Scientist: How does a nanobody grip exposed strands that mix valines and a tyrosine with charged side chains and open backbone? That is the problem at this site on a fibronectin type-III domain-containing protein from Euteleosteomorpha.

The target is: MDPPKEMTVSYATEDSVTISWLRPFAPFDYYKMSCQSARGPVDSVVIDNNVTNYTLSSLHSATEYEINLNAVRGSQESKSITTSVFTGLTSDPLLSFLTPYDPVLPQL

The starting nanobody is: EVQLVESGGGVVQPGGSLRLSCVASRIIFSRSIMAWYRQTPGNQRDWLATIGNSGRAYYADSVKGRFTVSRDNAKNTVYLQMNSLRPEDTALYYCRDDNYYYWGQGTLVTVSS

Predicted structure:
Amino acid sequence: MDPPKEMTVSYATEDSVTISWLRPFAPFDYYKMSCQSARGPVDSVVIDNNVTNYTLSSLHSATEYEINLNAVRGSQESKSITTSVFTGLTSDPLLSFLTPYDPVLPQL
Amino acid sequence: EVQLVESGGGVVQPGGSLRLSCVASRIIFSRSIMAWYRQTPGNQRDWLATIGNSGRAYYADSVKGRFTVSRDNAKNTVYLQMNSLRPEDTALYYCRDDNYYYWGQGTLVTVSS
């Protein structure tokens, strides 16, 4: 069975990341997405087979995560595709006042 | 280290019902994908069911409609309700953590007259 395709990071905040991808061709039951920082535990989520994006939440700020995604059918799993993403800095109200302007900084 | 402990196995008549439990320790259970497998002597472990962290469940065709997987995150427990049991359901039943692929020790189910 073929993996998901063209995984990209479409958006990241200080505590979340939004991932997009293309659906595999072969039939499957669900996606498995895993998320891990360098020395952190692996977190896994089950994602319905009818979507092609997902937002991982409750992440640590200013942290690099490795994101893996594969398709699952029963006991069979496709190969994973992988991307890395950084979460942003904490949206500290004091930091917002210290920077005169940042129109691209995500809101809490 | 992660520990998974199955219980609830036993001897039951054909057509009967049994509920298995698997208690997980030393994992963040609400973040775990959990699965049930079974094994007969001389064979590899067969997948039966998977339950995601949100409670959505997936089943092998051989047990769909007869078995139900559920979870109680407050008790760190996954359950397998087995109905309409048949002699061919006789096996050692395992739970598995699909995050790190840890296995339990298994609980024996025997379906016989």

Colleague: It has to cover nonpolar surface while giving polar groups partners. Every structure and outcome here is computed, and none of these binders has been made or assayed. Numbering runs sequentially along each chain, and residues are the binder's unless I call them the target's.

Scientist: Each step makes a substitution in the running best. What does Y101->F do in CDR3?

Colleague: It ranks lower. Y101 hydrogen-bonds to target K32 and E77, whereas the phenylalanine variant cannot be placed reliably. The missing hydroxyl probably helps anchor the loop to that charged pair.

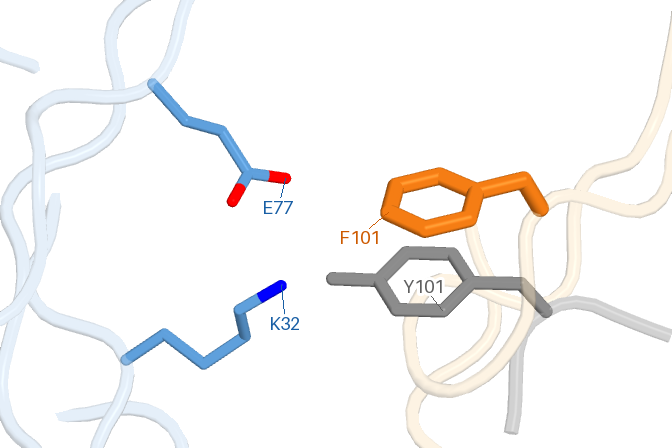
Y101->F beside target K32 and E77, with the old side chain gray, the new one orange and target residues blue. These views use one predicted model apiece and draw its polar contacts as dashes; the text follows the consensus of the predictions, so the two can differ.

Scientist: And R56->Q, in CDR2?

Colleague: Predicted binding is improved, and this becomes the running best. R56 forms a salt bridge with target D48, while glutamine only grazes target V46. These contacts don't explain the gain, but the salt bridge appears dispensable.

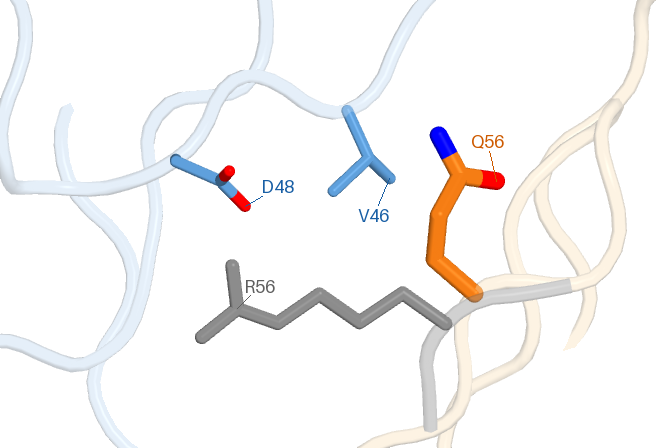
R56->Q with target V46 and D48.

Scientist: With Q56 kept, what about Y100->I in CDR3?

Colleague: It ranks about the same, so Y100 stays. Tyrosine rests against target V42 and hydrogen-bonds to its backbone; isoleucine makes no lasting contact. R31 takes over those interactions and N53 bonds to the backbone of target S44, which may compensate.

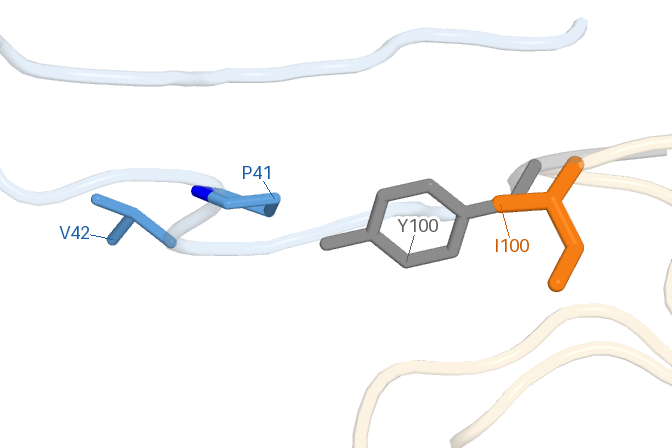
Y100->I with target P41 and V42.

Scientist: How does D98->Y fare in the same loop?

Colleague: It is much less likely to bind, by the model. D98 bonds through its backbone to target K32, and with tyrosine no dependable binding arrangement emerges. Although aspartate lies near the like-charged target E77, a bulky ring may disturb the loop more than that repulsion does.

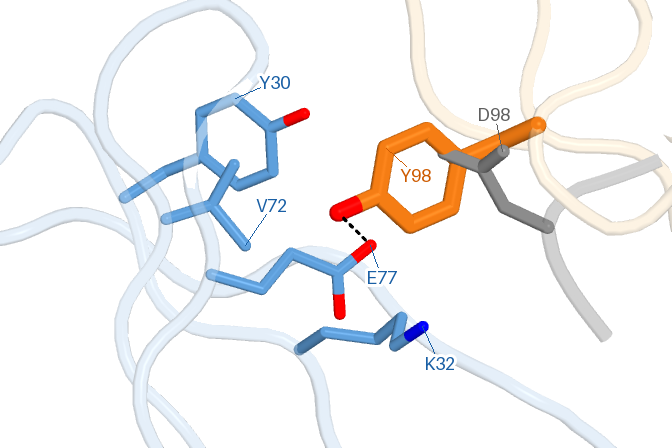
D98->Y with target Y30, K32, V72 and E77.

Scientist: What about N53->T in CDR2?

Colleague: Predicted binding is essentially unchanged, and N53 remains. Asparagine brushes target S44, V45 and V46. Threonine bonds to the backbone of target S44, and R31 reaches target P41, with no evident net benefit.

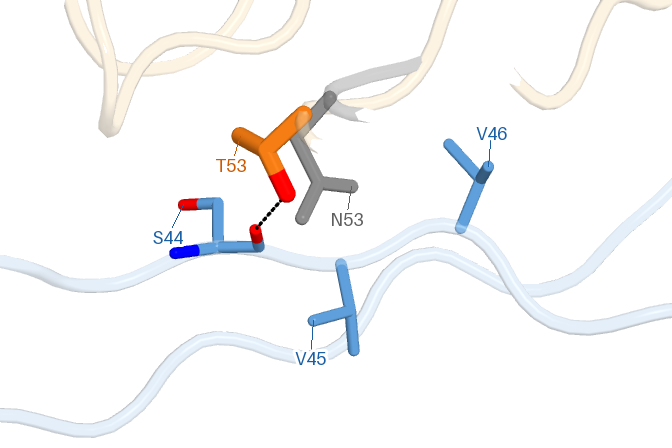
N53->T with target S44, V45 and V46.

Scientist: And T50->I, also in CDR2?

Colleague: It is predicted to bind more weakly. Threonine just reaches target Y30, while isoleucine presses against target Y30, K32 and V46, and R31 and D98 gain interactions too. Those additions don't account for the decline, though crowding is possible.

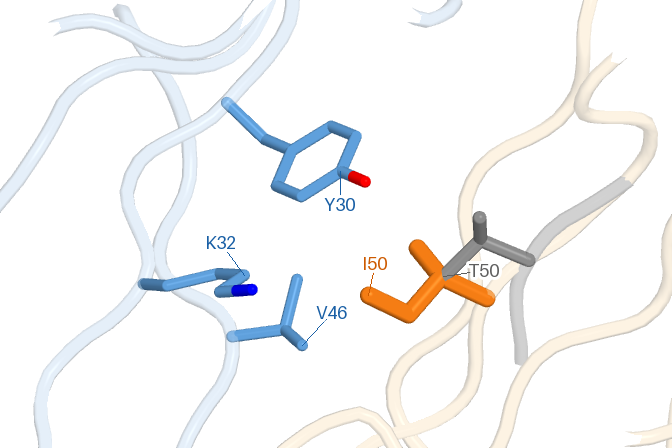
T50->I with target Y30, K32 and V46.

Scientist: Further along CDR2, what does Y58->R do?

Colleague: It ranks far lower. Tyrosine lies against target Y30 and V46 and hydrogen-bonds to target D48; with arginine, the binder's placement is uncertain. A flexible, charged chain probably replaces a ring poorly on this largely nonpolar patch.

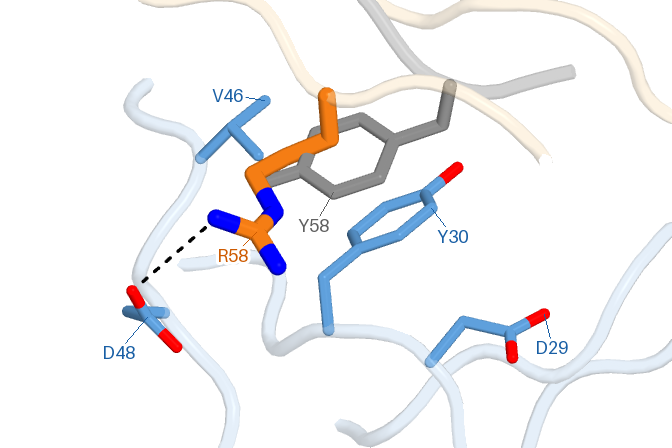
Y58->R with target D29, Y30, V46 and D48.

Scientist: Back in CDR3, what about Y100->P?

Colleague: Predicted binding is reduced. The hold on target V42 goes, as do the D98 bond to target K32, the N99 bond to target S44 and Y101's packing against target E77. Since isoleucine is tolerated, proline's constrained backbone may be distorting the loop.

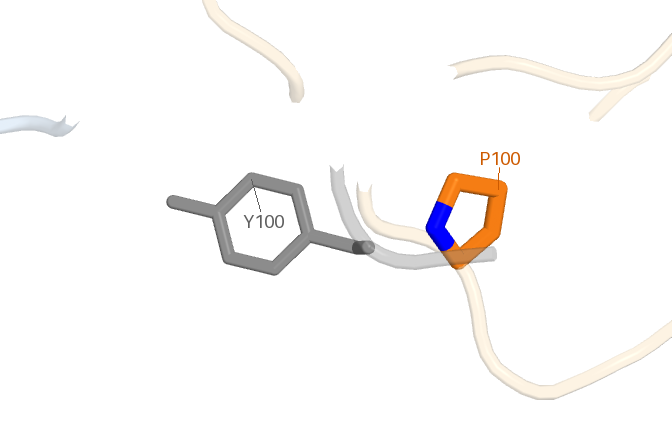
Y100->P, with the old binder laid onto the new pose and no target residue close enough to draw.

Scientist: What happens with T50->N?

Colleague: It ranks far lower. Threonine's light touch on target Y30 gives way to a complex with no reliable geometry. So slight a contact hardly explains this; threonine may instead support CDR2's shape.

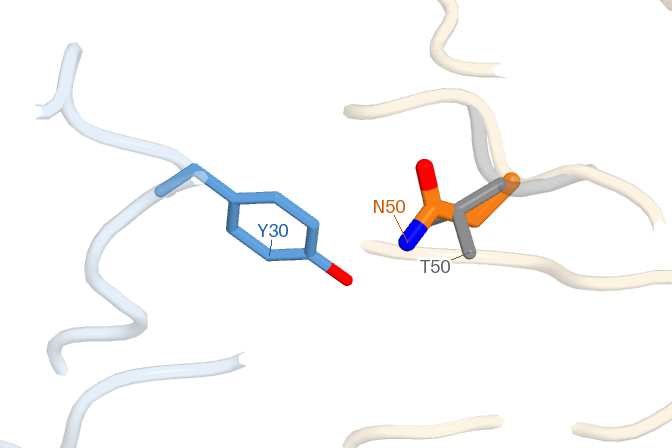
T50->N laid onto the earlier design's pose, with target Y30.

Scientist: And G52->F, in CDR2?

Colleague: Predicted binding is greatly reduced. Glycine skims target V46, and the variant finds no convincing fit. There is probably too little room for a ring where the loop approaches the target strand.

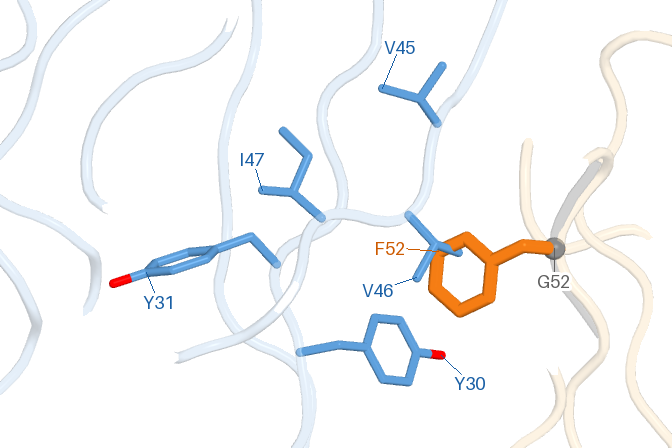
G52->F laid onto the earlier design's pose, with target Y30, Y31, V45, V46 and I47.

Scientist: How does Y101->T compare with the running best?

Colleague: It is less likely to bind, by the model. Threonine keeps neither of tyrosine's bonds to target K32 and E77, and R96 loses its salt bridge to target E77, although N53 gains a bond. Together with phenylalanine, this suggests the position needs both a hydroxyl and the reach to deliver it.

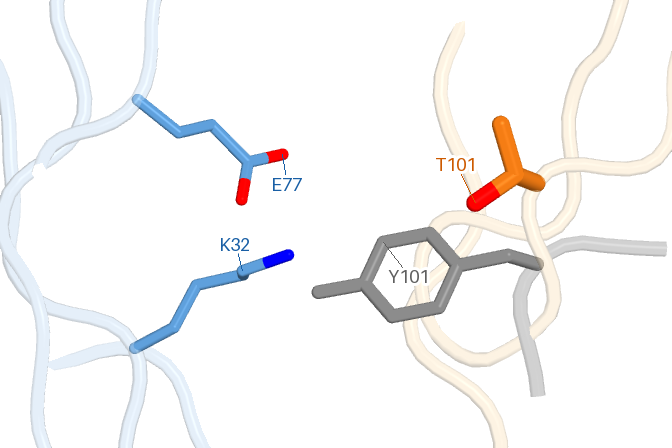
Y101->T with target K32 and E77.

Scientist: What about G52->W?

Colleague: It is predicted to bind much more weakly. Glycine's close approach to target V46 is again replaced by an uncertain placement, consistent with a space too tight for aromatic side chains.

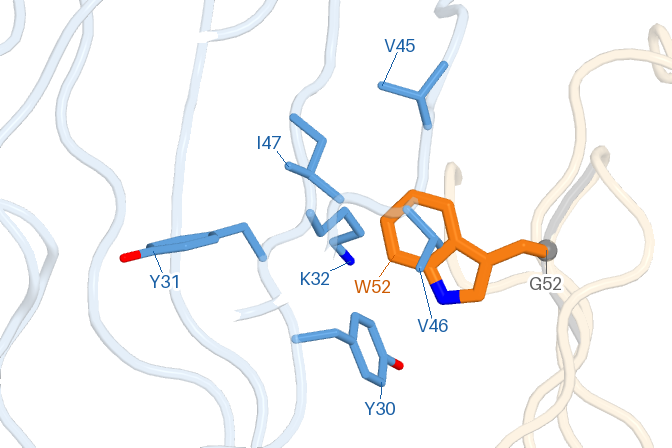
G52->W laid onto the earlier design's pose, with target Y30, Y31, K32, V45, V46 and I47.

Scientist: And T50->D?

Colleague: That ranks lower. Where threonine sits lightly by target Y30, aspartate leaves the complex poorly defined. Nonpolar, amide and acidic replacements all lose, so threonine's particular size and shape may be what matters.

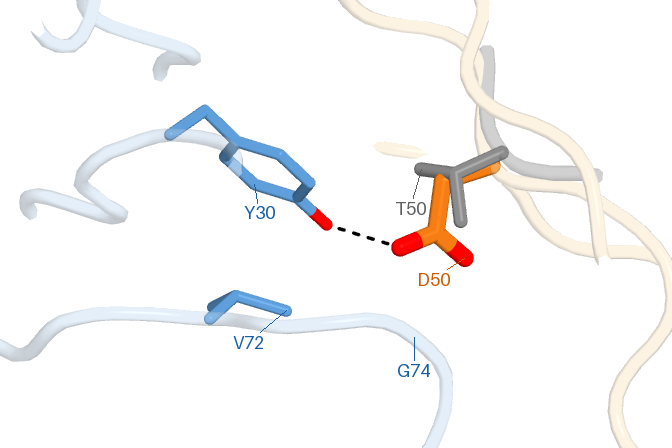
T50->D with target Y30, V72 and G74.

Scientist: What does N53->S give?

Colleague: About the same rank, so it isn't kept. Serine trades asparagine's glancing contacts for hydrogen bonds to target D43 and the backbone of target S44. R31 also engages target V42, and D98 forms a salt bridge with target K32. Such polar gains may only repay the cost of displacing water.

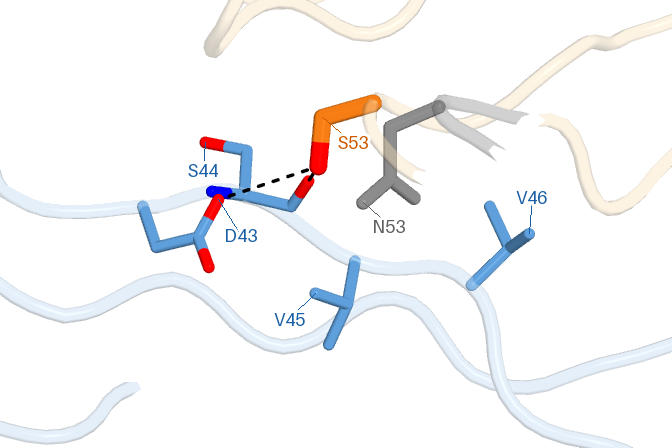
N53->S with target D43, S44, V45 and V46.

Scientist: In CDR1, how does I28->T do?

Colleague: It is predicted to bind much more tightly and becomes the running best. Isoleucine leans on target P41, while threonine only brushes target P41 and D43. N53 gains a bond to the backbone of target V46 and Y58 meets target D29, though Y58's bond to target D48 and R96's salt bridge to target E77 disappear. A smaller, polar residue may let the whole binder settle differently.

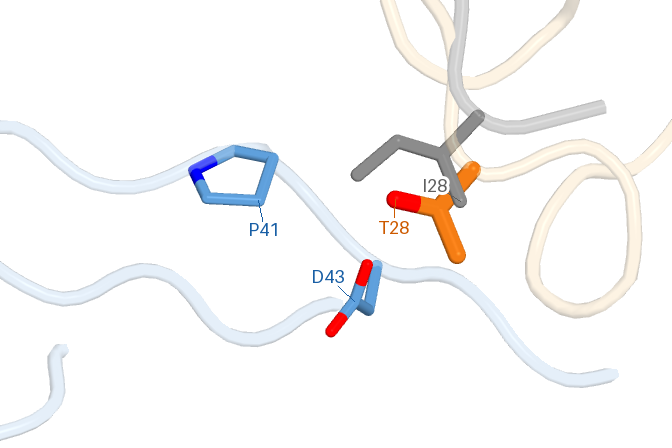
I28->T with target P41 and D43.

Scientist: With T28 and Q56 in place, what about Y58->F?

Colleague: It ranks far lower. The ring moves from target D29 and Y30 to target Y30 and V46. N53 loses its packing against target V45 and its bond to target V46, and N99 its bond to target V42. The hydroxyl may help set an alignment that those distant backbone bonds need.

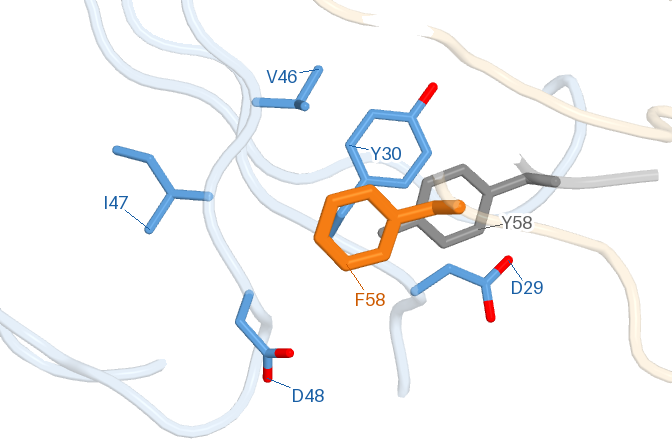
Y58->F with target D29, Y30, V46, I47 and D48.

Scientist: And Y58->V?

Colleague: Predicted binding is sharply reduced. The binder shifts, with valine leaving target D29 and lying against target Y30, V46, I47 and D48. Framework Y37 and W47 gain contacts, but R31 loses its packing against target D43 and its backbone pairing with target S44. All the replacements suggest that the whole tyrosine helps orient the binder.

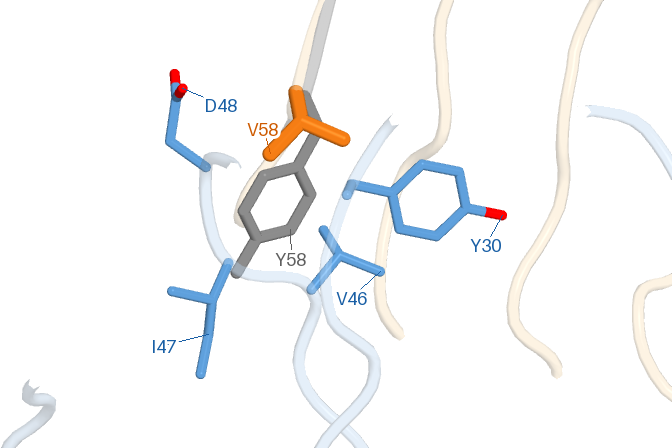
Y58->V, with the old binder laid onto the new pose, beside target Y30, V46, I47 and D48.

Scientist: What does I33->V do in CDR1?

Colleague: It is predicted to bind more weakly. Valine still covers target S44, V45 and V46 but no longer reaches target K32. T50 and Y58 gain hydrogen bonds, while N53 loses its grip on target V45 and V46, and Y58 leaves target D29. Isoleucine's extra carbon probably fills useful space.

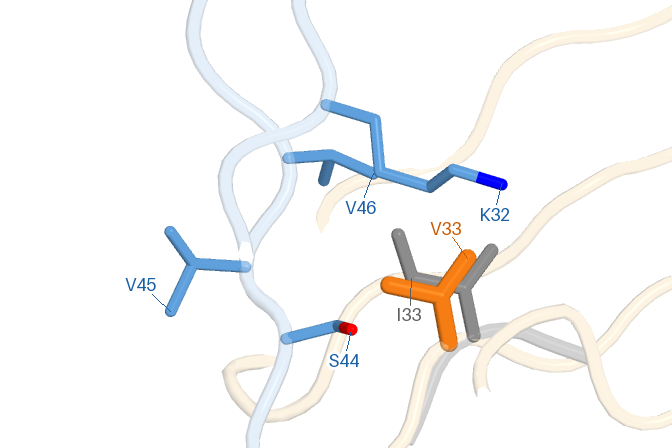
I33->V with target K32, S44, V45 and V46.

Scientist: And A57->T, in CDR2?

Colleague: It ranks higher and is carried forward. Neither residue makes a persistent contact with the target, so the contacts offer no explanation. An effect on the loop beside Y58 is possible.

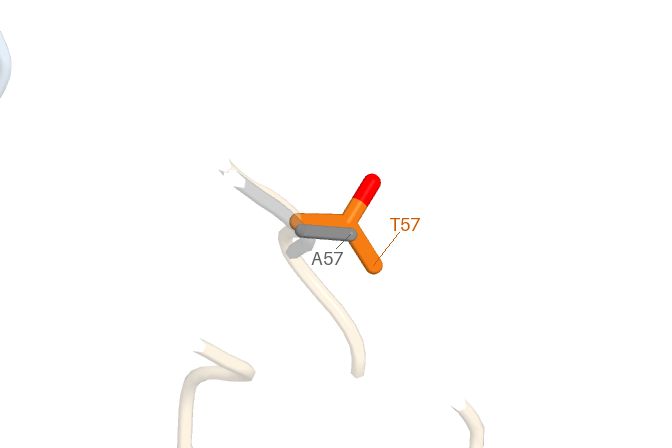
A57->T, with no target residue close enough to draw.

Scientist: Which design is best overall?

Colleague: The one combining I28->T, R56->Q and A57->T. It ranks far higher than the start, and its interface is predicted with confidence.

Its sequence is: EVQLVESGGGVVQPGGSLRLSCVASRITFSRSIMAWYRQTPGNQRDWLATIGNSGQTYYADSVKGRFTVSRDNAKNTVYLQMNSLRPEDTALYYCRDDNYYYWGQGTLVTVSS

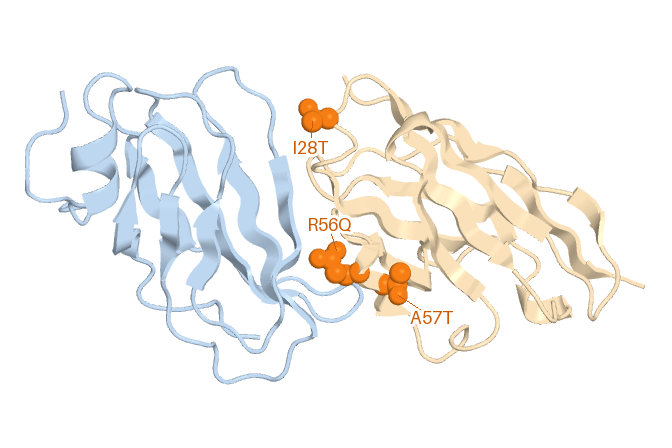
The final complex, with the target pale blue, the binder pale orange and side chains that differ from the start as orange spheres.

Scientist: So what does this target want from a binder?

Colleague: The predictions favor hydrogen bonds along its exposed backbone: N99 and Y100 to target V42, R31 to target S44, and N53 to target V46. R31 also pairs with target D43's charge, and W47 covers target G74 and S75. They favor isoleucine at 33 spanning target K32 and S44 to V46, tyrosine at 58 over target D29, Y30 and V46, and tyrosine at 101 reaching target K32 and E77. Around these, they prefer threonine at 28, 50 and 57, glycine at 52 and glutamine at 56.

Serine or threonine at 53 and isoleucine at 100 are tolerated, at least before T28 is introduced. The predictions disfavor rings at 52, tyrosine at 98, proline at 100, a shorter side chain at 33 and removing the hydroxyl at 58 or 101. Extra contacts alone are no guarantee of a higher rank.